# Fitting an antibody Fv to a helical site on a Ferrovibrio protein

A phenylalanine with an aspartate for a neighbour marked the helical site on the target, a ubiquinol-cytochrome C chaperone family protein from Ferrovibrio. All structures and binding outcomes below were computed, and none was checked by experiment.

Target: MPDSLDGRFDMIVLHTFLVMRRLRNIVGQGGDQLSQDLFDLLFADMDNNLREIGVGDLGVGKRVKKMAQAFYGRVEAYEAGLLATDDAILTDALTRNLYGTTQPALPNQLAMAAYMRFAGTQLAGQTDTKILAGNVVFPAAPA

Starting Fv: VH: QVQLVQSGGGLVKPGGSLRLSCAASGFTSMLIDDSWIRQAPGKGLEWVSDIFYGYGYPEYADFVKGRLTISRDNVKNSMYLHMNSLRVEDTAVYYCARKVGRTRVWGQGTLVTVSA VL: EIVMTQSPGTLSLSPGETATLSCRASQMVDSSYLAWYQQRRGQAPRLLIYGASKRATDTPDRFRGSGSGTDFILTISRLEPEDFAVYYCQYSNVDTRTFGQGTKLEIK

Predicted structure:
């Protein structure tokens, strides 16, 4: 797994995507609002982090917006990958969005794809009440 | 059904002010990028300003230069364009638009006429 | 600053024909931020194509986008009467929000 600042952001995006995907199944209201609140919190934290490391006010806005646009593109790619039955689309999305420009070994890509599918199943098995309360449980990530 | 409904246009003299309003309904998107685009009579589309939802990061075209201010009221789910020191060349139809995921929804347009 | 130049300015065709509309960027651009809009007379623009080649939800399959780098094409097959309108390309990312000047597609 990447340990850089960008790599930690990529893992946060991946897990945020899984939660937001789960929230879409909560009918009647709370899921959509909670997804928006989670997104807002994530990017408010990014704003604060950029300011703390000395990025100027004019630069923070552009960087946060670029990260949000990249987040949306990653959500789209991961969703397409999860909808496909073979792992080719999902491993390609992981290569572009988690492993950067390096070409990881195929077993690592497949392990992370399996993790995403398994985590999705685990989230689906947790109650709407638990998810809406923020008590989300993820399985252990692959080493 | 997502919709953007505009109001607030009209005729104003040079140096005058107007506030354009754009009310949104039916949106459930997490990623909202609100913008104003204008179109002078017989001319093409020209970006004016945008604001990123939840973070208040407004950006403006160079020709705006402090005369126009975009804002958003998240409670009313509305965006605004505050127009000051208006010039004849600001005469245009002003459209609001909201990026909703992979799509962009447009308001119906509001005519602003600046003439002596 | 990135300039988007559309050609031709006006294209006169008959229903059933194929239209080819060009959009050229002044420098290399990321095609994922390239969009095409249709504006019928008296109406607001509507999104047709995003990411240079992906059709928006209500876009008929006769509309096809292609291209990368500096050169982008919108192809409209089997023209219908409602397709005679003005078409704009737009490059829009965090640094640039630029429309082309438009191509008017008019009935011959």
């Amino acid at each position: 797994m990447p340990d850089s600042l960008d790599g930690r952001f990529d893992m946060i995006v991946l897990h945020t995507f899984l939660v937001m995907r789960r929230l879409r199944n909560i009918v009647g209201q709370g899921g959509d609002q909670l997804s928006q609140d989670l997104f807002d919190l994530l990017f408010a934290d990014m704003d604060n982090n950029l300011r703390e490391i000395g990025v100027g006010d004019l630069g923070v806005g552009k960087r946060v917006k670029k990260m949000a646009q990249a987040f949306y593109g990653r959500v789209e790619a991961y969703e397409a990958g999860l909808l496909a039955t073979d792992d080719a689309i999902l491993t390609d999305a992981l290569t572009r969005n988690l492993y950067g420009t390096t070409q990881p070994a195929l077993p690592n890509q497949l392990a992370m794809a399996a993790y995403m599918r398994f985590a999705g199943t685990q989230l689906a098995g947790q109650t709407d009440t638990k998810i809406l309360a923020g008590n989300v449980v993820f399985p252990a990530a692959p080493a | 059904q997502v919709q953007l409904v505009q109001s607030g246009g009209g005729l104003v003299k040079p140096g005058g002010s107007l506030r354009l309003s754009c009310a949104a309904s039916g949106f459930t998107s997490m990623l909202i990028d609100d913008s104003w685009i204008r179109q002078a009579p017989g001319k093409g589309l020209e970006w004016v300003s945008d604001i990123f939802y939840g973070y208040g990061y407004p950006e403006y075209a160079d020709f705006v230069k402090g005369r126009l201010t975009i804002s958003r009221d998240n409670v009313k789910n509305s965006m605004y364009l505050h127009m000051n020191s208006l010039r004849v060349e600001d005469t245009a139809v002003y459209y609001c638009a909201r990026k909703v995921g992979r799509t962009r929804v447009w308001g119906q347009g509001t005519l602003v006429t600046v003439s002596a | 600053e990135i300039v988007m130049t559309q050609s031709p300015g006006t294209l006169s065709l008959s229903p059933g024909e194929t239209a080819t509309l060009s959009c050229r960027a002044s420098q290399m651009v990321d095609s994922s931020y390239l969009a095409w809009y249709q504006q019928r007379r008296g109406q607001a623009p509507r999104l047709l194509i995003y990411g240079a080649s992906k059709r928006a939800t209500d876009t008929p399959d006769r509309f096809r986008g292609s291209g990368s780098g500096t050169d982008f094409i919108l192809t409209i097959s089997r023209l219908e009467p409602e397709d005679f309108a003005v078409y704009y390309c737009q490059y829009s990312n965090v640094d640039t929000r630029t429309f082309g000047q438009g191509t008017k597609l008019e009935i011959k």

Numbering ran sequentially along each chain. Binder residues are labelled heavy or light, and all others belong to the target. Each variant was built on the template, the best design up to that point.

## 1. Heavy S29F + heavy M30F + light N93E

Compared with the starting template, this variant showed a gain in predicted affinity. The starting Fv had no reliable placement on the target. Now heavy Phe29 and Phe30 in CDR-H1 both lay against Met20, and heavy Phe30 also reached Phe71 and Val75. Light Glu93 in CDR-L3 only grazed Gln69. Aromatic rings plausibly suited this hydrophobic patch, although no mutation was tested alone. All three were carried forward.

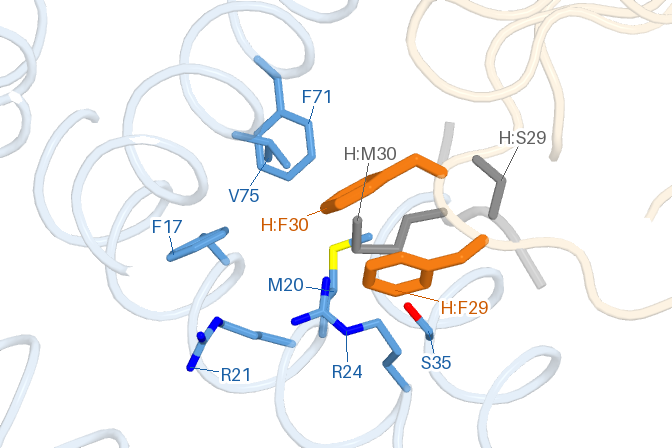
Heavy S29F + M30F near Met20, Phe71 and Val75, with the old binder laid onto the new pose (old side chains gray, new orange, target residues blue). Here and below, any dashes link polar atoms that lie close in one sampled model; some don't hold up in repeat predictions, and the text doesn't count them.

## 2. Heavy G54A

With heavy G54A, predicted engagement was roughly preserved. Like glycine, alanine at this CDR-H2 position only brushed Asp40. Heavy Tyr55 gained a hydrogen bond to the Phe43 backbone and contact with Val64, but these brought no clear advantage, and the template stayed unchanged.

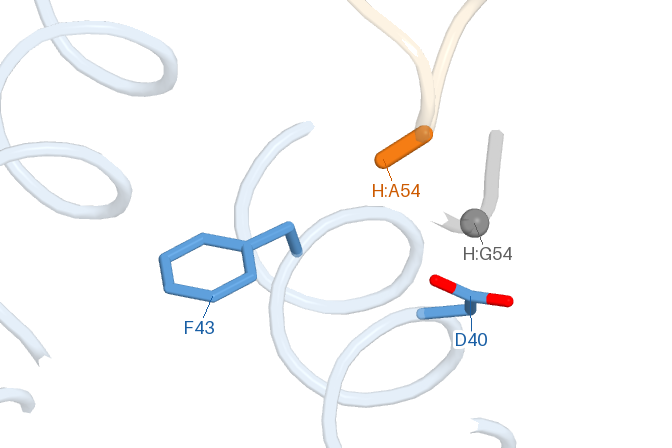
Heavy G54A with Asp40 and Phe43.

## 3. Heavy D33Y + Y53H + G54A

These mutations appeared to impair modelled binding severely. In the template, heavy Asp33 in CDR-H1 had no lasting target contact, while heavy Tyr53 in CDR-H2 skimmed Gln36, Phe39 and Asp40. The variant could not be placed reliably and was dropped. Because heavy G54A alone had been tolerated, suspicion fell on the other two mutations.

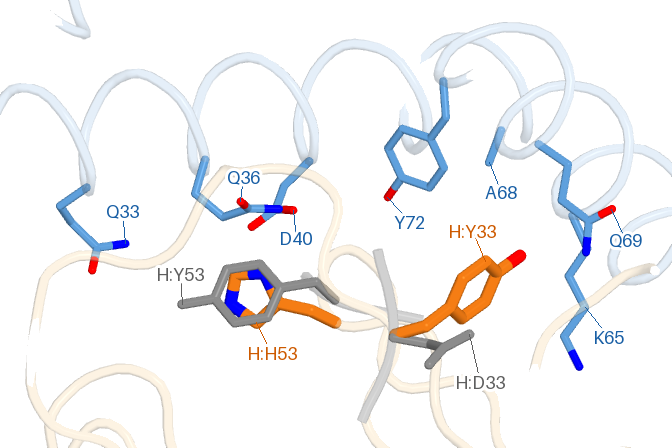
Heavy D33Y + Y53H laid onto the template's pose, with Gln36, Asp40 and Tyr72.

## 4. Heavy G54D + R102N

Relative to the template, this pair lost predicted affinity and was discarded. No dependable pose remained. Heavy Arg102 in CDR-H3 had formed a salt bridge with Glu76, which neutral asparagine could not reproduce, and heavy Asp54 would have put a negative charge near Asp40. Either change could have been responsible.

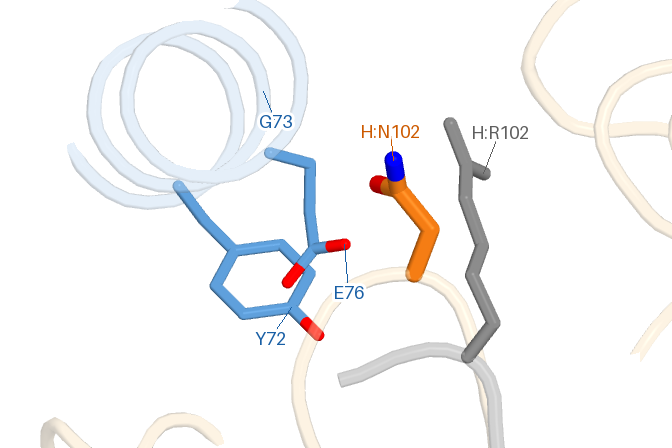
Heavy R102N with Tyr72, Gly73 and Glu76.

## 5. Heavy D33Y

With heavy D33Y alone, predicted engagement was greatly impaired, and the template was retained. This mutation sufficed to unsettle the pose, so it could account for variant 3. Target contacts did not explain the loss, since heavy Asp33 had no steady ones. It may have supported the shape of the binder's loops.

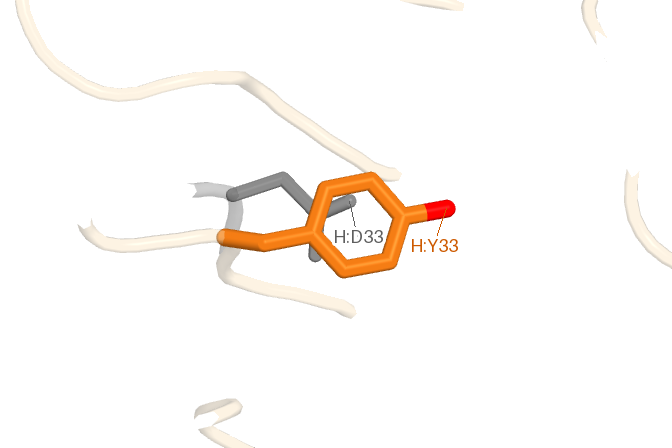
Heavy D33Y laid onto the template's pose, with no target residue near enough to draw.

## 6. Heavy F52T + light Y33K

This pair appeared to weaken modelled binding and was not kept. Heavy Phe52 in CDR-H2 had rested against Lys65 and Ala68, while light Tyr33 in CDR-L1 had grazed Gln69. The variant found no convincing pose. Threonine perhaps covered too little surface, or the added lysine disfavored a face already bearing lysines.

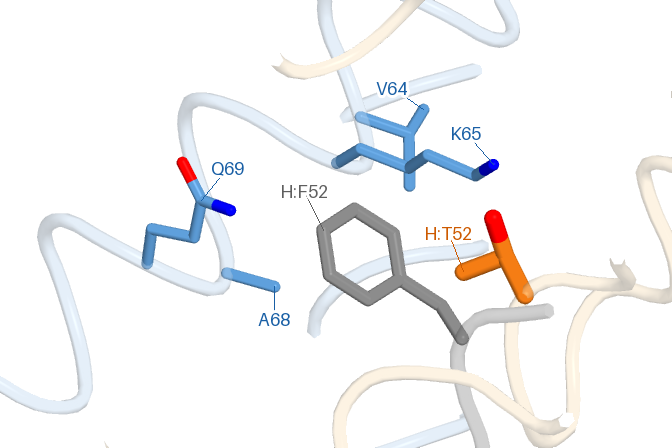
Heavy F52T with Val64, Lys65 and Ala68.

## 7. Heavy Y55T

The binder carrying heavy Y55T showed essentially no change in predicted affinity, so the template stood. Heavy Tyr55 in CDR-H2 had only skimmed Asp40 and Ala44, and threonine made no persistent contact. A hydrogen bond from heavy Tyr57 to Asp47 also disappeared, at little apparent cost.

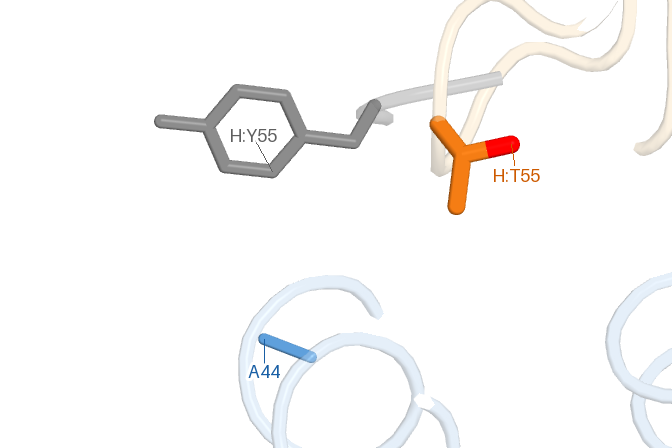
Heavy Y55T with Ala44.

## 8. Heavy F29S + Y53K + R102N

When the binder took on these mutations, its predicted engagement was impaired. They removed the heavy Phe29 ring from Met20, replaced the lightly engaged heavy Tyr53 and eliminated the charge paired with Glu76. The pose became uncertain, and the variant was set aside. It shared heavy R102N with variant 4, but neither isolated that mutation.

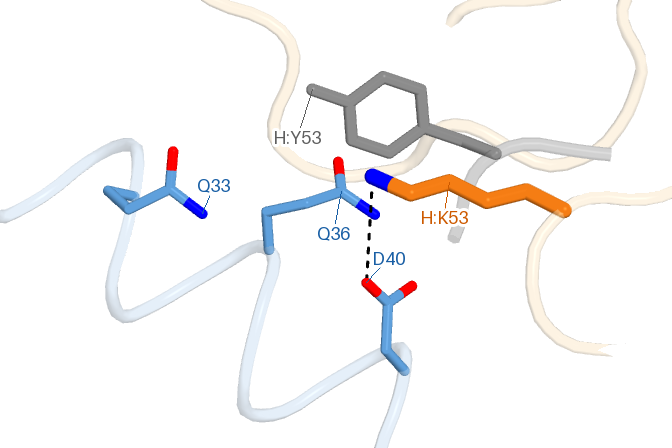
Heavy Y53K with Gln33, Gln36 and Asp40.

## 9. Heavy L31T + Y53H

This pair appeared to improve modelled binding. Heavy Leu31 in CDR-H1 had merely brushed Gln36 and Tyr72, whereas threonine hydrogen-bonded to Gln36 through both backbone and side chain. Heavy His53 settled against the same glutamine, suggesting that smaller polar residues suited its amide.

Heavy Phe29 also gained contact with Phe17 and Arg21 and a backbone hydrogen bond to Ser35. Although heavy Tyr57 left Gly61 and light Asp95 lost its salt bridge with Lys62, the variant became the template.

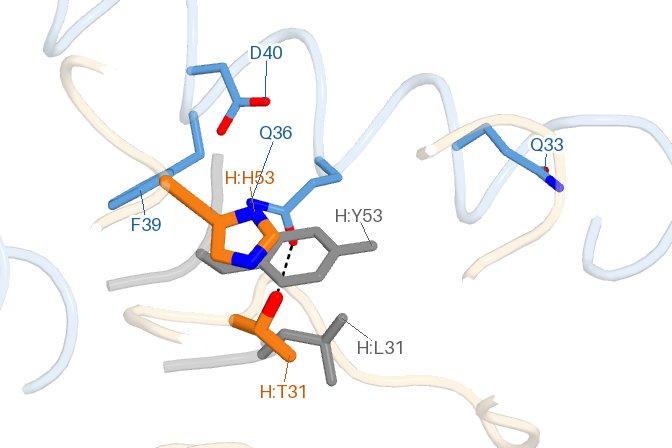
Heavy L31T + Y53H with Gln36, Phe39 and Asp40.

## 10. Heavy Y55T

Against the new template, heavy Y55T gave a gain in predicted affinity and was adopted. Here the tyrosine had no steady contact, but threonine packed against Asp47. Salt bridges formed from heavy Arg102 to Glu76 and from light Asp95 to Lys62. The same mutation had been neutral in variant 7, so the intervening mutations had probably changed how the loop sat.

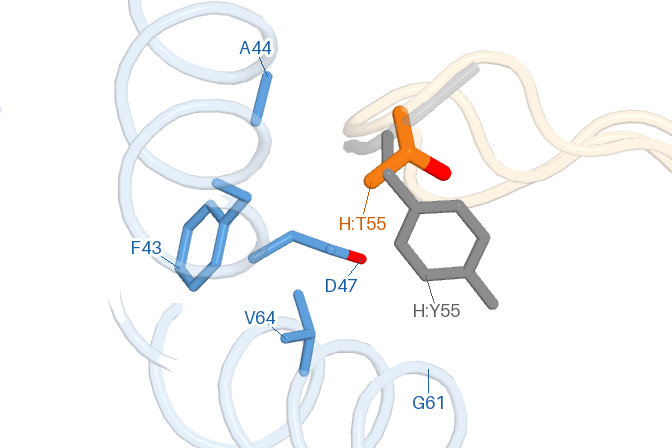
Heavy Y55T with Phe43, Ala44 and Asp47.

## 11. Heavy T31S + F52L

With this pair, predicted engagement was sharply impaired, and the template was retained. Heavy Ser31 kept the backbone hydrogen bond to Gln36. Heavy Leu52 still met Val64, Lys65 and Ala68 but no longer reached Phe39. Heavy Thr55 lost Asp47, and heavy Arg72 lost a salt bridge with Asp40. Together with variant 6, this suggested a need for the ring at heavy 52, though neither tested it alone.

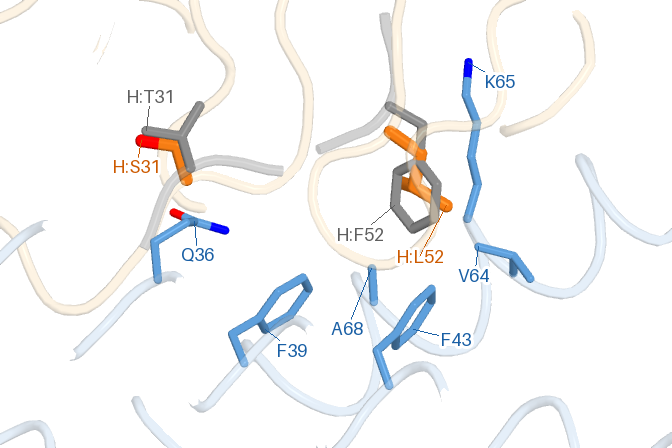
Heavy T31S + F52L with Gln36, Phe39, Val64 and Lys65.

## 12. Heavy G54W

Heavy G54W appeared to damage modelled binding severely and was rejected. Glycine had lightly touched Phe39, Asp40, Phe43 and Ala44, whereas the variant had no credible placement. The bulky indole probably could not fit so confined a space.

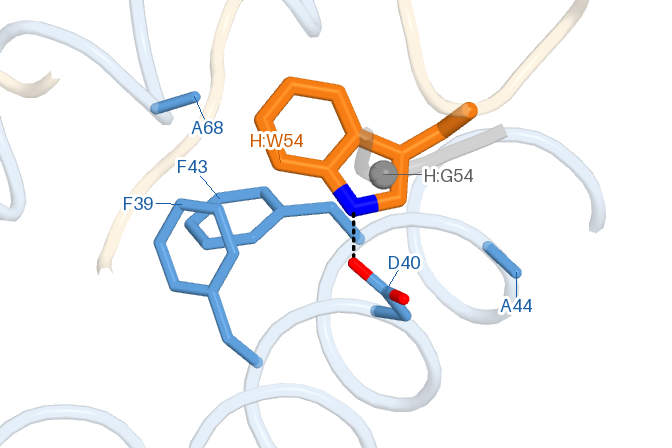
Heavy G54W with Phe39, Asp40, Phe43 and Ala44.

## 13. Heavy F30T

Compared with the template, the heavy F30T variant lost predicted affinity and was not kept. Threonine retained Met20, Phe39 and Tyr72 and added a hydrogen bond to Tyr72, but gave up Phe71. Heavy Phe29 lost Phe17 and Arg21, and heavy Ile32 lost Gln69. New hydrogen bonds from heavy His53 and contact between heavy Tyr57 and Gly61 apparently could not offset the poorer packing of CDR-H1.

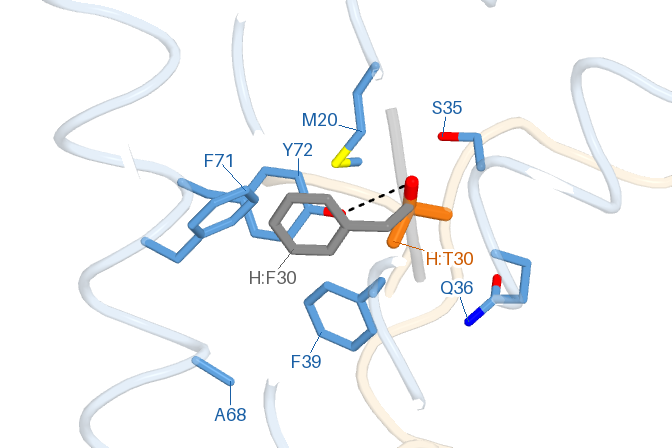
Heavy F30T with Met20, Phe39, Phe71 and Tyr72.

## 14. Heavy G54A

When this template took on heavy G54A, predicted engagement was enhanced, and the mutation was kept. Alanine turned glancing contacts with Phe39 and Asp40 into close packing. Heavy His53 gained hydrogen bonds to Gln36 and Asp40, and heavy Tyr57 met Gly61. In exchange, heavy Phe29 lost Phe17, heavy Ile32 lost Tyr72, and heavy Arg72 lost its bridge to Asp40. The methyl group, neutral in variant 2, seemed to fill a small gap once its neighbours had changed.

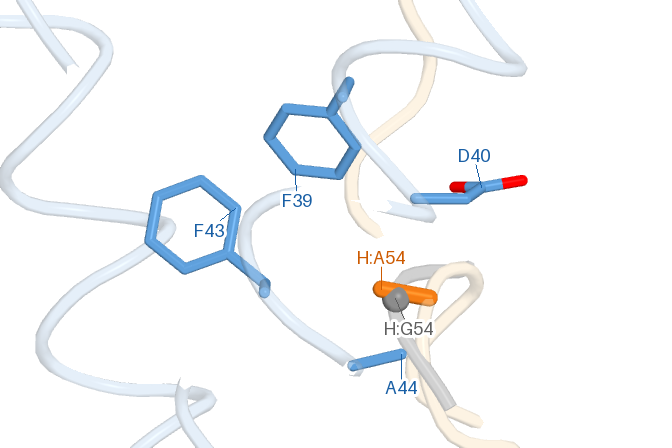
Heavy G54A with Phe39, Asp40, Phe43 and Ala44.

## What the target wanted

Variant 14 was the best overall, combining heavy S29F + M30F + L31T + Y53H + G54A + Y55T with light N93E. Its predicted binding was far better than that of the starting Fv, with moderate confidence in the interface.

Final Fv: VH: QVQLVQSGGGLVKPGGSLRLSCAASGFTFFTIDDSWIRQAPGKGLEWVSDIFHATGYPEYADFVKGRLTISRDNVKNSMYLHMNSLRVEDTAVYYCARKVGRTRVWGQGTLVTVSA VL: EIVMTQSPGTLSLSPGETATLSCRASQMVDSSYLAWYQQRRGQAPRLLIYGASKRATDTPDRFRGSGSGTDFILTISRLEPEDFAVYYCQYSEVDTRTFGQGTKLEIK

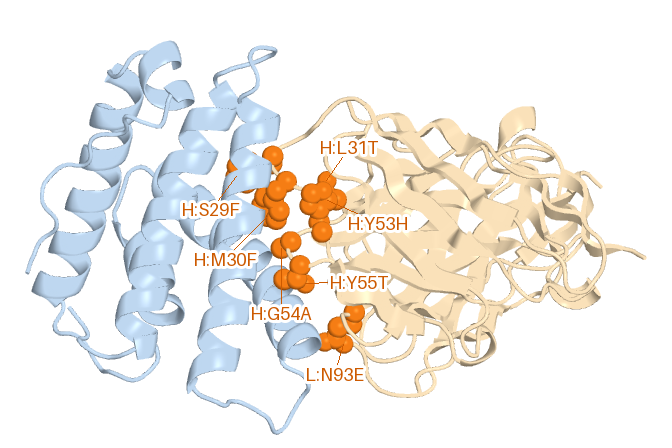
The final complex, with the target pale blue, the binder pale orange and side chains that differ from the start as orange spheres.

The predictions favored an interface carried mainly by CDR-H1 and CDR-H2. Aromatic rings at heavy 29 and 30 covered the patch around Met20, while heavy Phe30 and Phe52 both met Phe39. Compact polar residues at heavy 31 and 53 suited Gln36, and with those in place, alanine was preferred at heavy 54 and threonine at heavy 55. Complementary charges completed the model: heavy Asp50, heavy Glu59 and light Asp95 paired with Lys62 or Lys65, and heavy Arg102 with Glu76.

The predictions disfavored threonine at heavy 30, tyrosine at heavy 33 and great bulk at heavy 54. With less certainty, because the mutations came in combinations, they also argued against an acid at heavy 54 and against losing heavy Phe52 or Arg102.